This site on an ArpU family transcriptional regulator from Paenibacillus posed a mixed chemical problem: a binder had to cover hydrophobic side chains on helices and an adjoining loop while accommodating the acidic and basic residues around them.

Target: MDAKEMKTAIEKVFKSYRFHSFLNRIDVAEIPEEARLCKAIDEVVSNLDPDEQLLIRERYMKRERITDTQVYSFAFEPSISAVTYMKIRSRAFEKLLYAFSNMGLLAGEGRA

Starting antibody Fv: VH: EVTLKESGPALVKPTQTLTLTCTFSGFMRFFDLSEFGWIRQPPGKALEWLANIGFGDRKFYNPSLKNRLTISKDTSKNQVVLTMTNMDPVDTATYYCARVFVLAFGVWGQGTMVTVSS VL: DIQMTQSPSSLSASVGDRVTITCLASEDINKKLAWYQQKPGKAPKLLIYAASTLESGVPSRFSGSGSGTDYTLTISSLQPEDFATYYCQQGRSSFWTFGGGTKVEIK

In silico complex, binder last:
Amino acid sequence: MDAKEMKTAIEKVFKSYRFHSFLNRIDVAEIPEEARLCKAIDEVVSNLDPDEQLLIRERYMKRERITDTQVYSFAFEPSISAVTYMKIRSRAFEKLLYAFSNMGLLAGEGRA
Amino acid sequence: EVTLKESGPALVKPTQTLTLTCTFSGFMRFFDLSEFGWIRQPPGKALEWLANIGFGDRKFYNPSLKNRLTISKDTSKNQVVLTMTNMDPVDTATYYCARVFVLAFGVWGQGTMVTVSS
Amino acid sequence: DIQMTQSPSSLSASVGDRVTITCLASEDINKKLAWYQQKPGKAPKLLIYAASTLESGVPSRFSGSGSGTDYTLTISSLQPEDFATYYCQQGRSSFWTFGGGTKVEIK
């Protein structure tokens, strides 16, 4: 899987994650298997390195998400370069792809 | 609540092609991203894995049955379809669909009994 | 292909007994092993995944252990509802395999 494909796949997972979060905010009853996956996603993200967690939470998970530029310019203290940001994101995405494959998400792409 | 339901013929004649459909409800938001499988169990016998289908249409087949099996996903209908050619009386079994979680089958359908006889 | 040898094929036990079921893989499966319970006429139910992690809603009397090729399911104190057939399954390779099953019967 190339970097573009990996980014798109990971973004799809977080789109579904955020939709689940929306349903919870408006008190729609949880679907147990979906809630289980979202809880596992939370656990995986909580085990990323601190810089990776900051990036993933700010860019992909929060209701009030900010742009890539806003993350590396304002969420990181001190701010980081765009190159450093992309390296952190790439490391986070590799870990997430592995973990999601083990969760039965994206499994066809990374499974040996 | 997630529900999986297998559908297809209860009776198939020898040499015919079996088509089974697994319909998923309440799981649409992760359906395209998820891996699913088919498992069968002849009466009184052990479980036998048949095939899995994952993200990006990645497919895995039981090697002993590989030339007879085709698995597919229809995201628009939240369905997984298994086709098995050249059915024989030894293929009489209950057929299950299931969703993969952590390299295991976490949620199972109720199963559908398929009898192969003249 | 990875073969899973499950033993015993059947056993008889009384309520309150400690029950141990084993699975032997033909090669190292790195804890990529699941245990299932199946009652007559019903679909299998996942009990344990990743060799030792208990599925949500499964009683704590069930436990899994093992590494490499050798894996064990233990029921610490057998209850009336635990009389069933148990299966192991490896998820290490591209081609998954189930064990032959262990029928746990009332003595």

All structures and outcomes here came from structure prediction, and real binding may differ. The prefixes H: and L: mark the antibody's heavy and light chains, each numbered sequentially; unprefixed residues belong to the target.

## Isoleucine at H:100

Mutating H:valine 100 to isoleucine in CDR-H3 was predicted to be strongly deleterious. The valine had only grazed Met103 and Gly104, and the variant could not be placed reliably on the target. There may have been no room for an extra carbon.

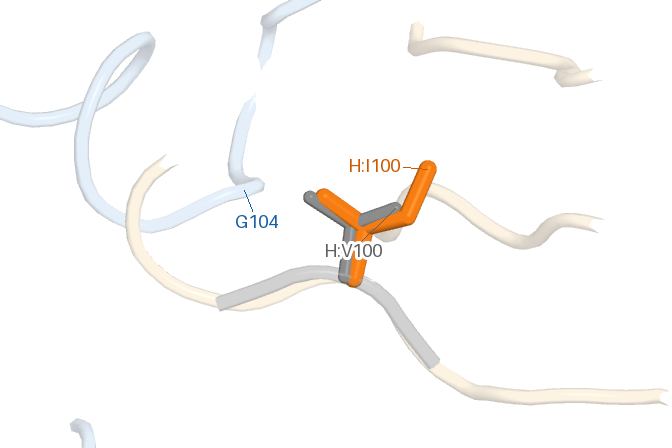
H:valine 100 to isoleucine near Gly104, overlaid on the earlier pose, with the old side chain gray, the new one orange and the target blue. Here and below, any dashes link polar atoms that lie close in one sampled model; the text follows the consensus of the predictions, so the two can differ.

## Glutamine at L:55

In CDR-L2, L:glutamate 55 to glutamine was computed to be highly unfavorable. Glutamate had formed a salt bridge with Arg36, and no dependable complex emerged without it. Since glutamine is similar in size, the charge probably mattered.

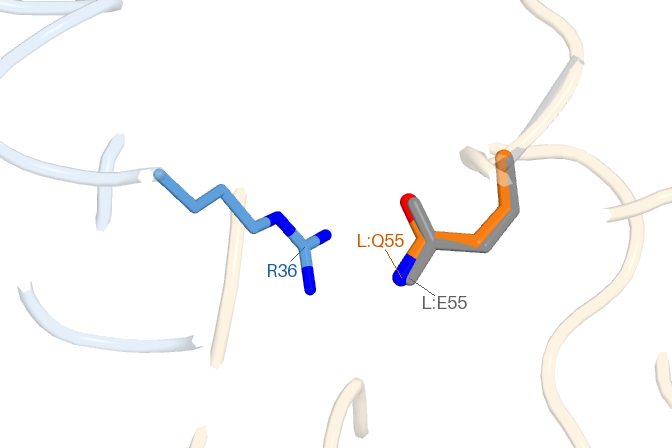
L:glutamate 55 to glutamine beside Arg36, overlaid on the earlier pose.

## Histidine at H:33

Changing H:leucine 33 to histidine in CDR-H1 was predicted to be deleterious. Leucine had rested against Lys12, Val13 and Leu106, sharing a backbone hydrogen bond with the last. The variant's placement was uncertain, but a polar ring plausibly suited this greasy patch poorly.

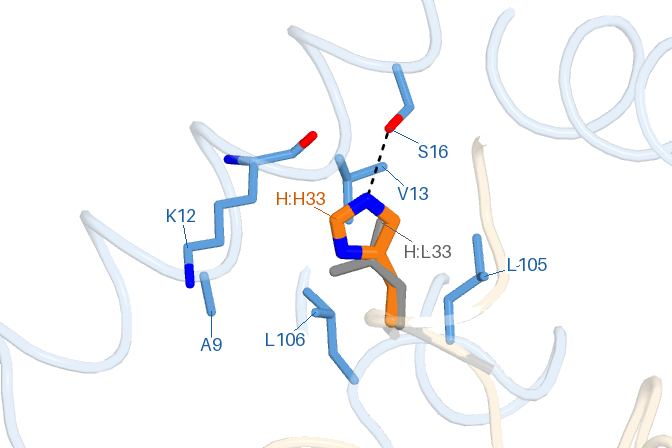
H:leucine 33 to histidine among Lys12, Val13 and Leu106.

## Tyrosine at H:55

The CDR-H2 mutation H:phenylalanine 55 to tyrosine was computed to be favorable, making this variant the current lead. The ring kept its contacts with Ala9 and Leu106, reached Met1 and gained a backbone hydrogen bond with Ala107, although H:Val107 left Glu33. Tyrosine may have preserved the aromatic packing while offering a more polar edge.

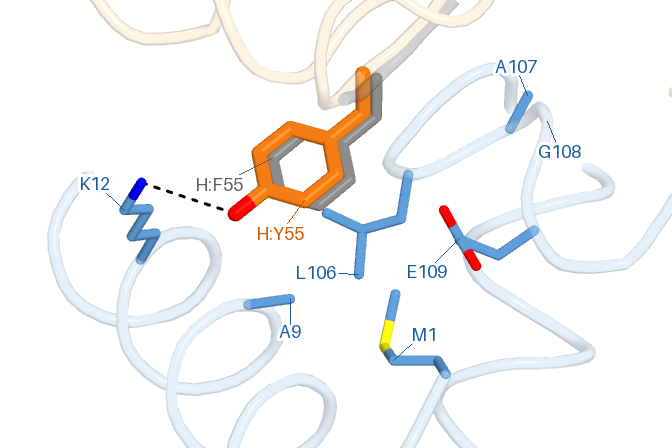
H:phenylalanine 55 to tyrosine with Met1, Ala9, Leu106 and Ala107.

## Arginine at H:103

Mutating H:leucine 103 to arginine in CDR-H3 was predicted to be beneficial and was carried forward. Where leucine had merely brushed Asn102, arginine hydrogen-bonded to it, apparently outweighing the like charge of nearby Arg111. Elsewhere, H:Arg99 switched its salt bridge from Glu33 to Glu34, and the H:Phe30 backbone gained a hydrogen bond to Glu34.

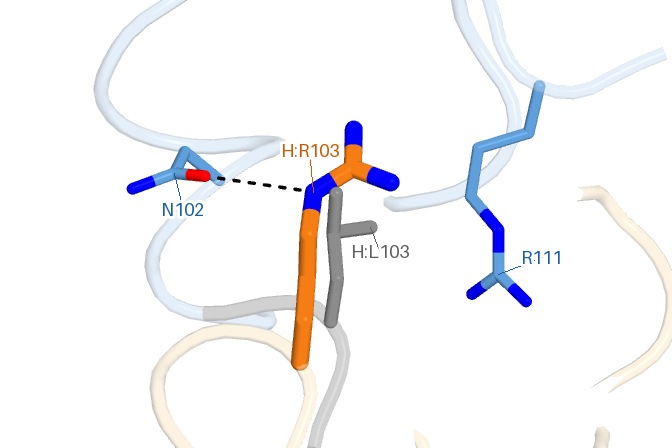
H:leucine 103 to arginine near Asn102 and Arg111.

## Alanine at H:29

In CDR-H1, H:arginine 29 to alanine was computed to be favorable and joined the current lead. Backbone hydrogen bonds to Ser16 and Glu34 persisted, packing shifted from Phe19 to Ser16, and neighboring H:Phe30 reached Tyr17. A small side chain probably let the loop settle more snugly.

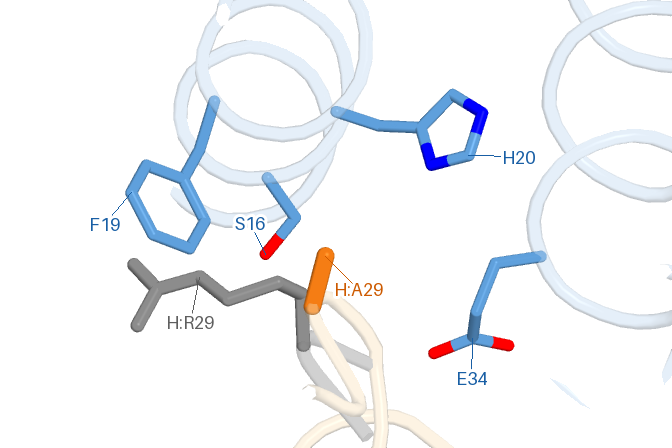
H:arginine 29 to alanine with Ser16, Phe19 and Glu34.

## Alanine at L:49

The framework mutation L:tyrosine 49 to alanine was predicted to be deleterious. Tyrosine had hydrogen-bonded to Arg36, whereas alanine made no lasting contact. The H:Arg99 salt bridge to Glu34 also disappeared, and new heavy-chain packing elsewhere seemingly could not compensate.

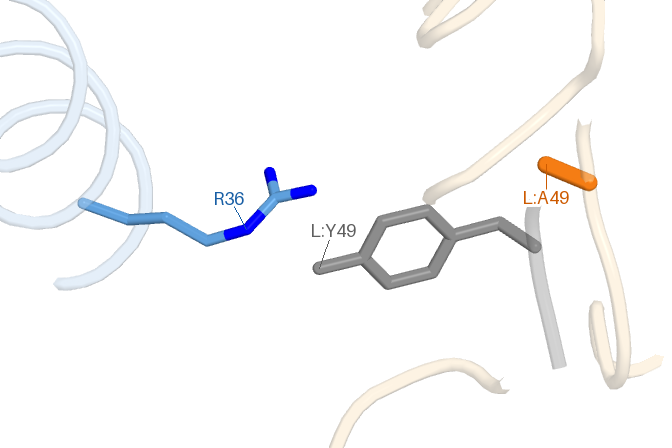
L:tyrosine 49 to alanine beside Arg36.

## Isoleucine at H:102

Changing H:valine 102 to isoleucine in CDR-H3 was computed to be unfavorable. A backbone hydrogen bond with Met103 gave way to simple packing against that residue, suggesting that the added bulk held the two backbones apart.

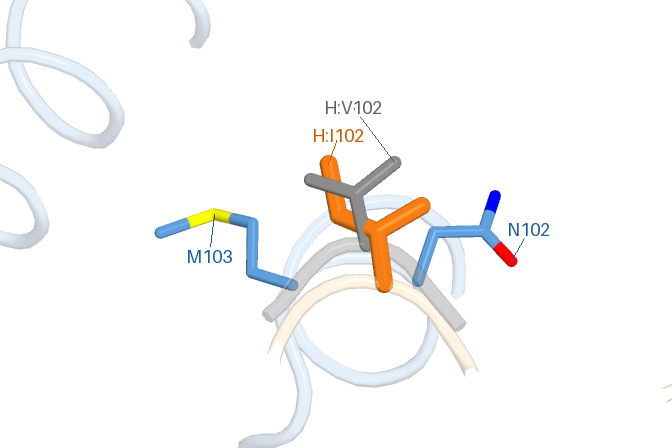
H:valine 102 to isoleucine near Asn102 and Met103.

## Lysine at H:29

The variant taking H:alanine 29 to lysine was predicted to be deleterious. Lysine kept the backbone hydrogen bonds and touched Phe19, as arginine had, but H:Phe30 lost Tyr17 and H:Arg99 lost its bridge to Glu34. Both long, basic residues thus trailed alanine, perhaps because they disturbed the loop's seating.

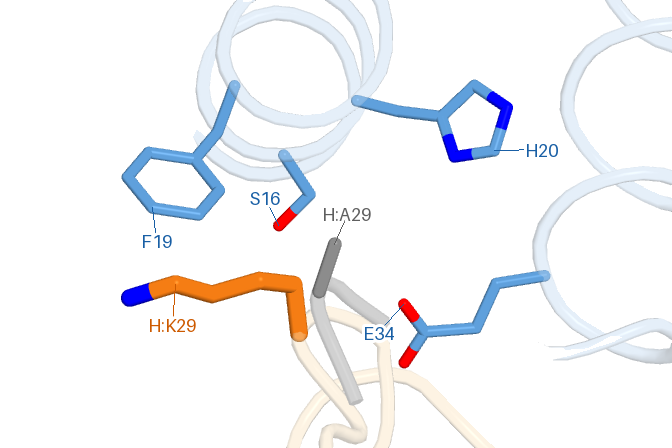
H:alanine 29 to lysine with Ser16, Phe19 and Glu34.

## Tryptophan at H:33

Mutating H:leucine 33 to tryptophan was computed to be highly unfavorable. The indole retained leucine's contacts, added packing against Leu106 and hydrogen-bonded to Ser16, while H:Tyr55 lost its packing against Lys12. Crowding was possible, but the contacts did not explain so large a penalty.

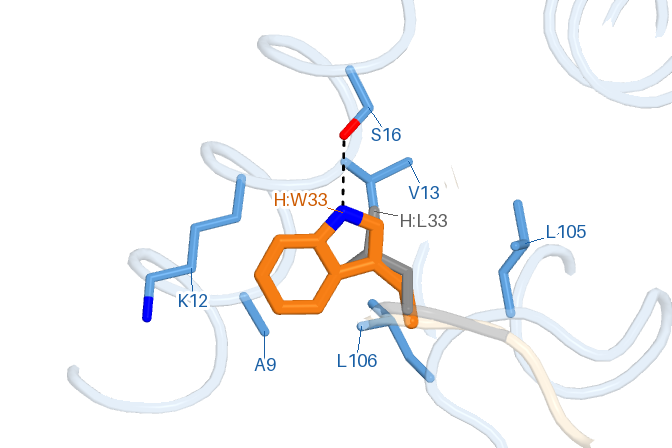
H:leucine 33 to tryptophan among Lys12, Val13, Ser16 and Leu106.

## Glutamate at H:28

In CDR-H1, H:methionine 28 to glutamate was predicted to be strongly deleterious. Methionine had lain against Ile31; glutamate only skimmed Glu34. H:Phe30 also lost its Tyr17 contact and its backbone bond to Glu34. Trading hydrophobic packing for an acid near another acid likely unsettled the loop.

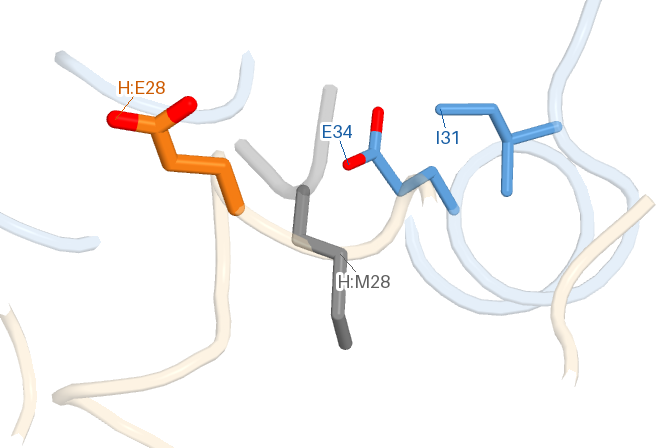
H:methionine 28 to glutamate near Ile31 and Glu34.

## Tyrosine at L:92

The CDR-L3 mutation L:arginine 92 to tyrosine was predicted to be neutral and was not kept. Tyrosine still leaned on Ala112 but lacked arginine's hydrogen bond to its backbone. That bond, at the very end of the target chain, apparently contributed little.

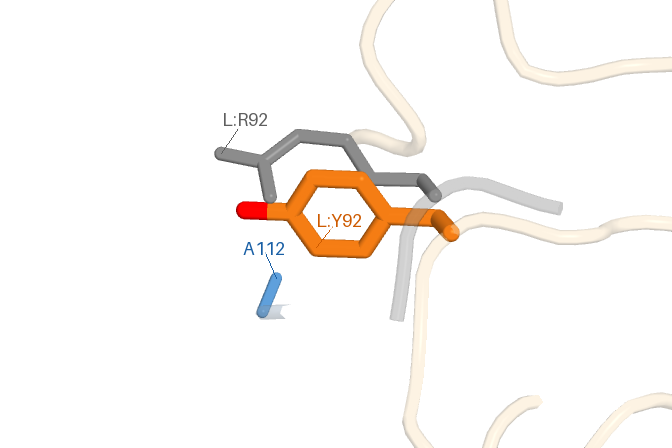
L:arginine 92 to tyrosine beside Ala112.

## Glutamate at H:101

Changing H:phenylalanine 101 to glutamate in CDR-H3 was computed to be severely unfavorable. The ring had covered Arg36 and Leu37, and the variant yielded no trustworthy binding geometry. Despite the positive charge on Arg36, this spot seemed to need a nonpolar surface more than an opposite charge.

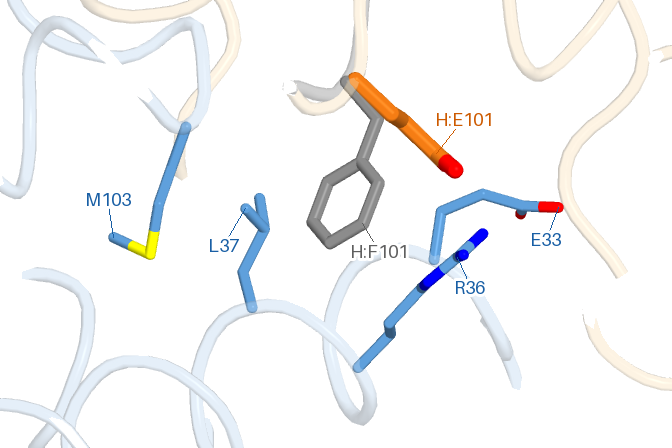
H:phenylalanine 101 to glutamate near Glu33, Arg36 and Leu37, overlaid on the earlier pose.

## Isoleucine at H:33

Mutating H:leucine 33 to isoleucine was predicted to be deleterious. Isoleucine kept the existing contacts and added packing against Leu105 and Leu106, while H:Asp32 gained a salt bridge with Lys12. These gains left the outcome unexplained, though branching closer to the backbone may have strained the loop.

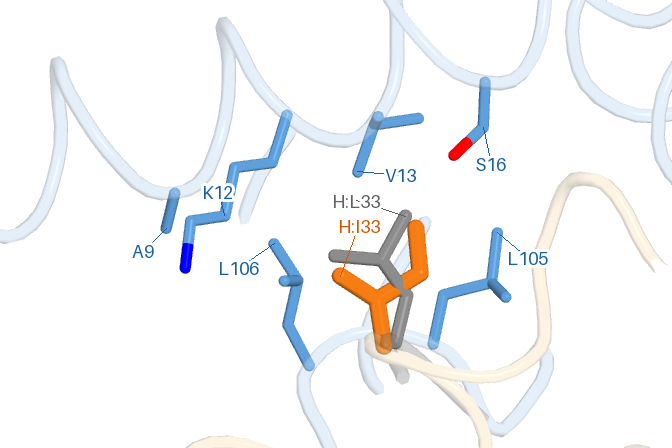
H:leucine 33 to isoleucine among Lys12, Val13, Leu105 and Leu106.

## Tyrosine at L:93

In CDR-L3, L:serine 93 to tyrosine was predicted to be neutral, leaving the current lead unchanged. Serine had scarcely reached Arg111, and tyrosine made only glancing contact with Arg111 and Ala112, consistent with a peripheral position.

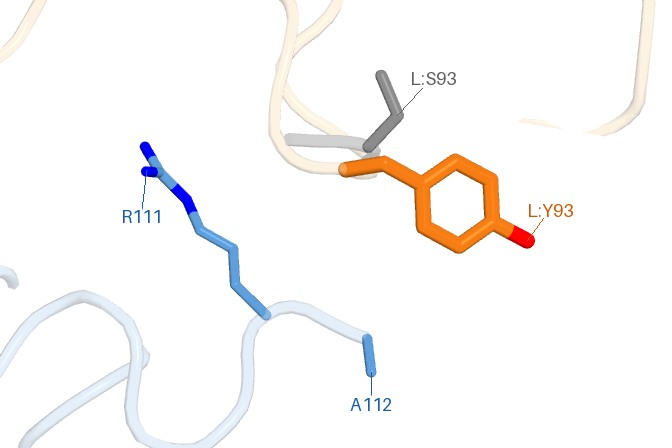
L:serine 93 to tyrosine near Arg111 and Ala112.

## The resulting design and the site's preferences

The best variant combined H:Tyr55, H:Arg103 and H:Ala29. It had a confidently modelled interface and was computed to be far more favorable than the start.

Final sequence: VH: EVTLKESGPALVKPTQTLTLTCTFSGFMAFFDLSEFGWIRQPPGKALEWLANIGYGDRKFYNPSLKNRLTISKDTSKNQVVLTMTNMDPVDTATYYCARVFVRAFGVWGQGTMVTVSS VL: DIQMTQSPSSLSASVGDRVTITCLASEDINKKLAWYQQKPGKAPKLLIYAASTLESGVPSRFSGSGSGTDYTLTISSLQPEDFATYYCQQGRSSFWTFGGGTKVEIK

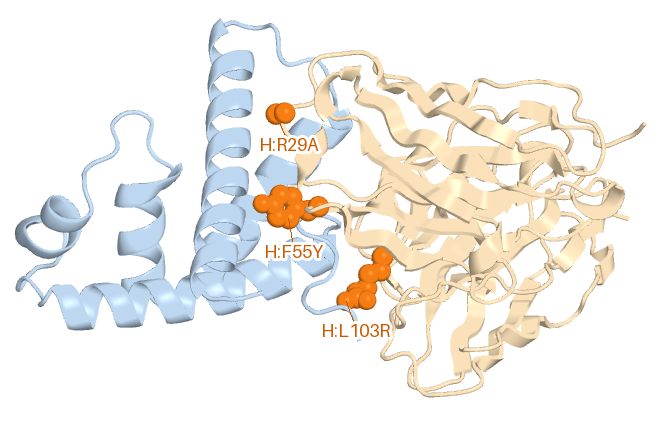
The whole final complex, with the target pale blue, the binder pale orange and the side chains that differ from the start as orange spheres.

The predictions favored a hydrophobic heavy-chain core. H:Phe30, never varied, lay among Tyr17, Leu37, Ile41 and Leu105. Around it, the site preferred leucine at H:33 against Lys12 and Val13, methionine at H:28 against Ile31, phenylalanine at H:101 over Arg36 and Leu37, and tyrosine at H:55 by Ala9 and Leu106. Compact residues were favored at H:29, H:100 and H:102. Polar support came from H:Arg103 bonding to Asn102, and from acidic L:Glu55 and hydrogen-bonding L:Tyr49 at Arg36.

The predictions argued against acids at H:28 or H:101, long basic side chains at H:29, isoleucine in place of the valines at H:100 and H:102, any tested replacement of H:Leu33, and removing either light-chain partner of Arg36. Added contacts alone did not ensure better predicted binding.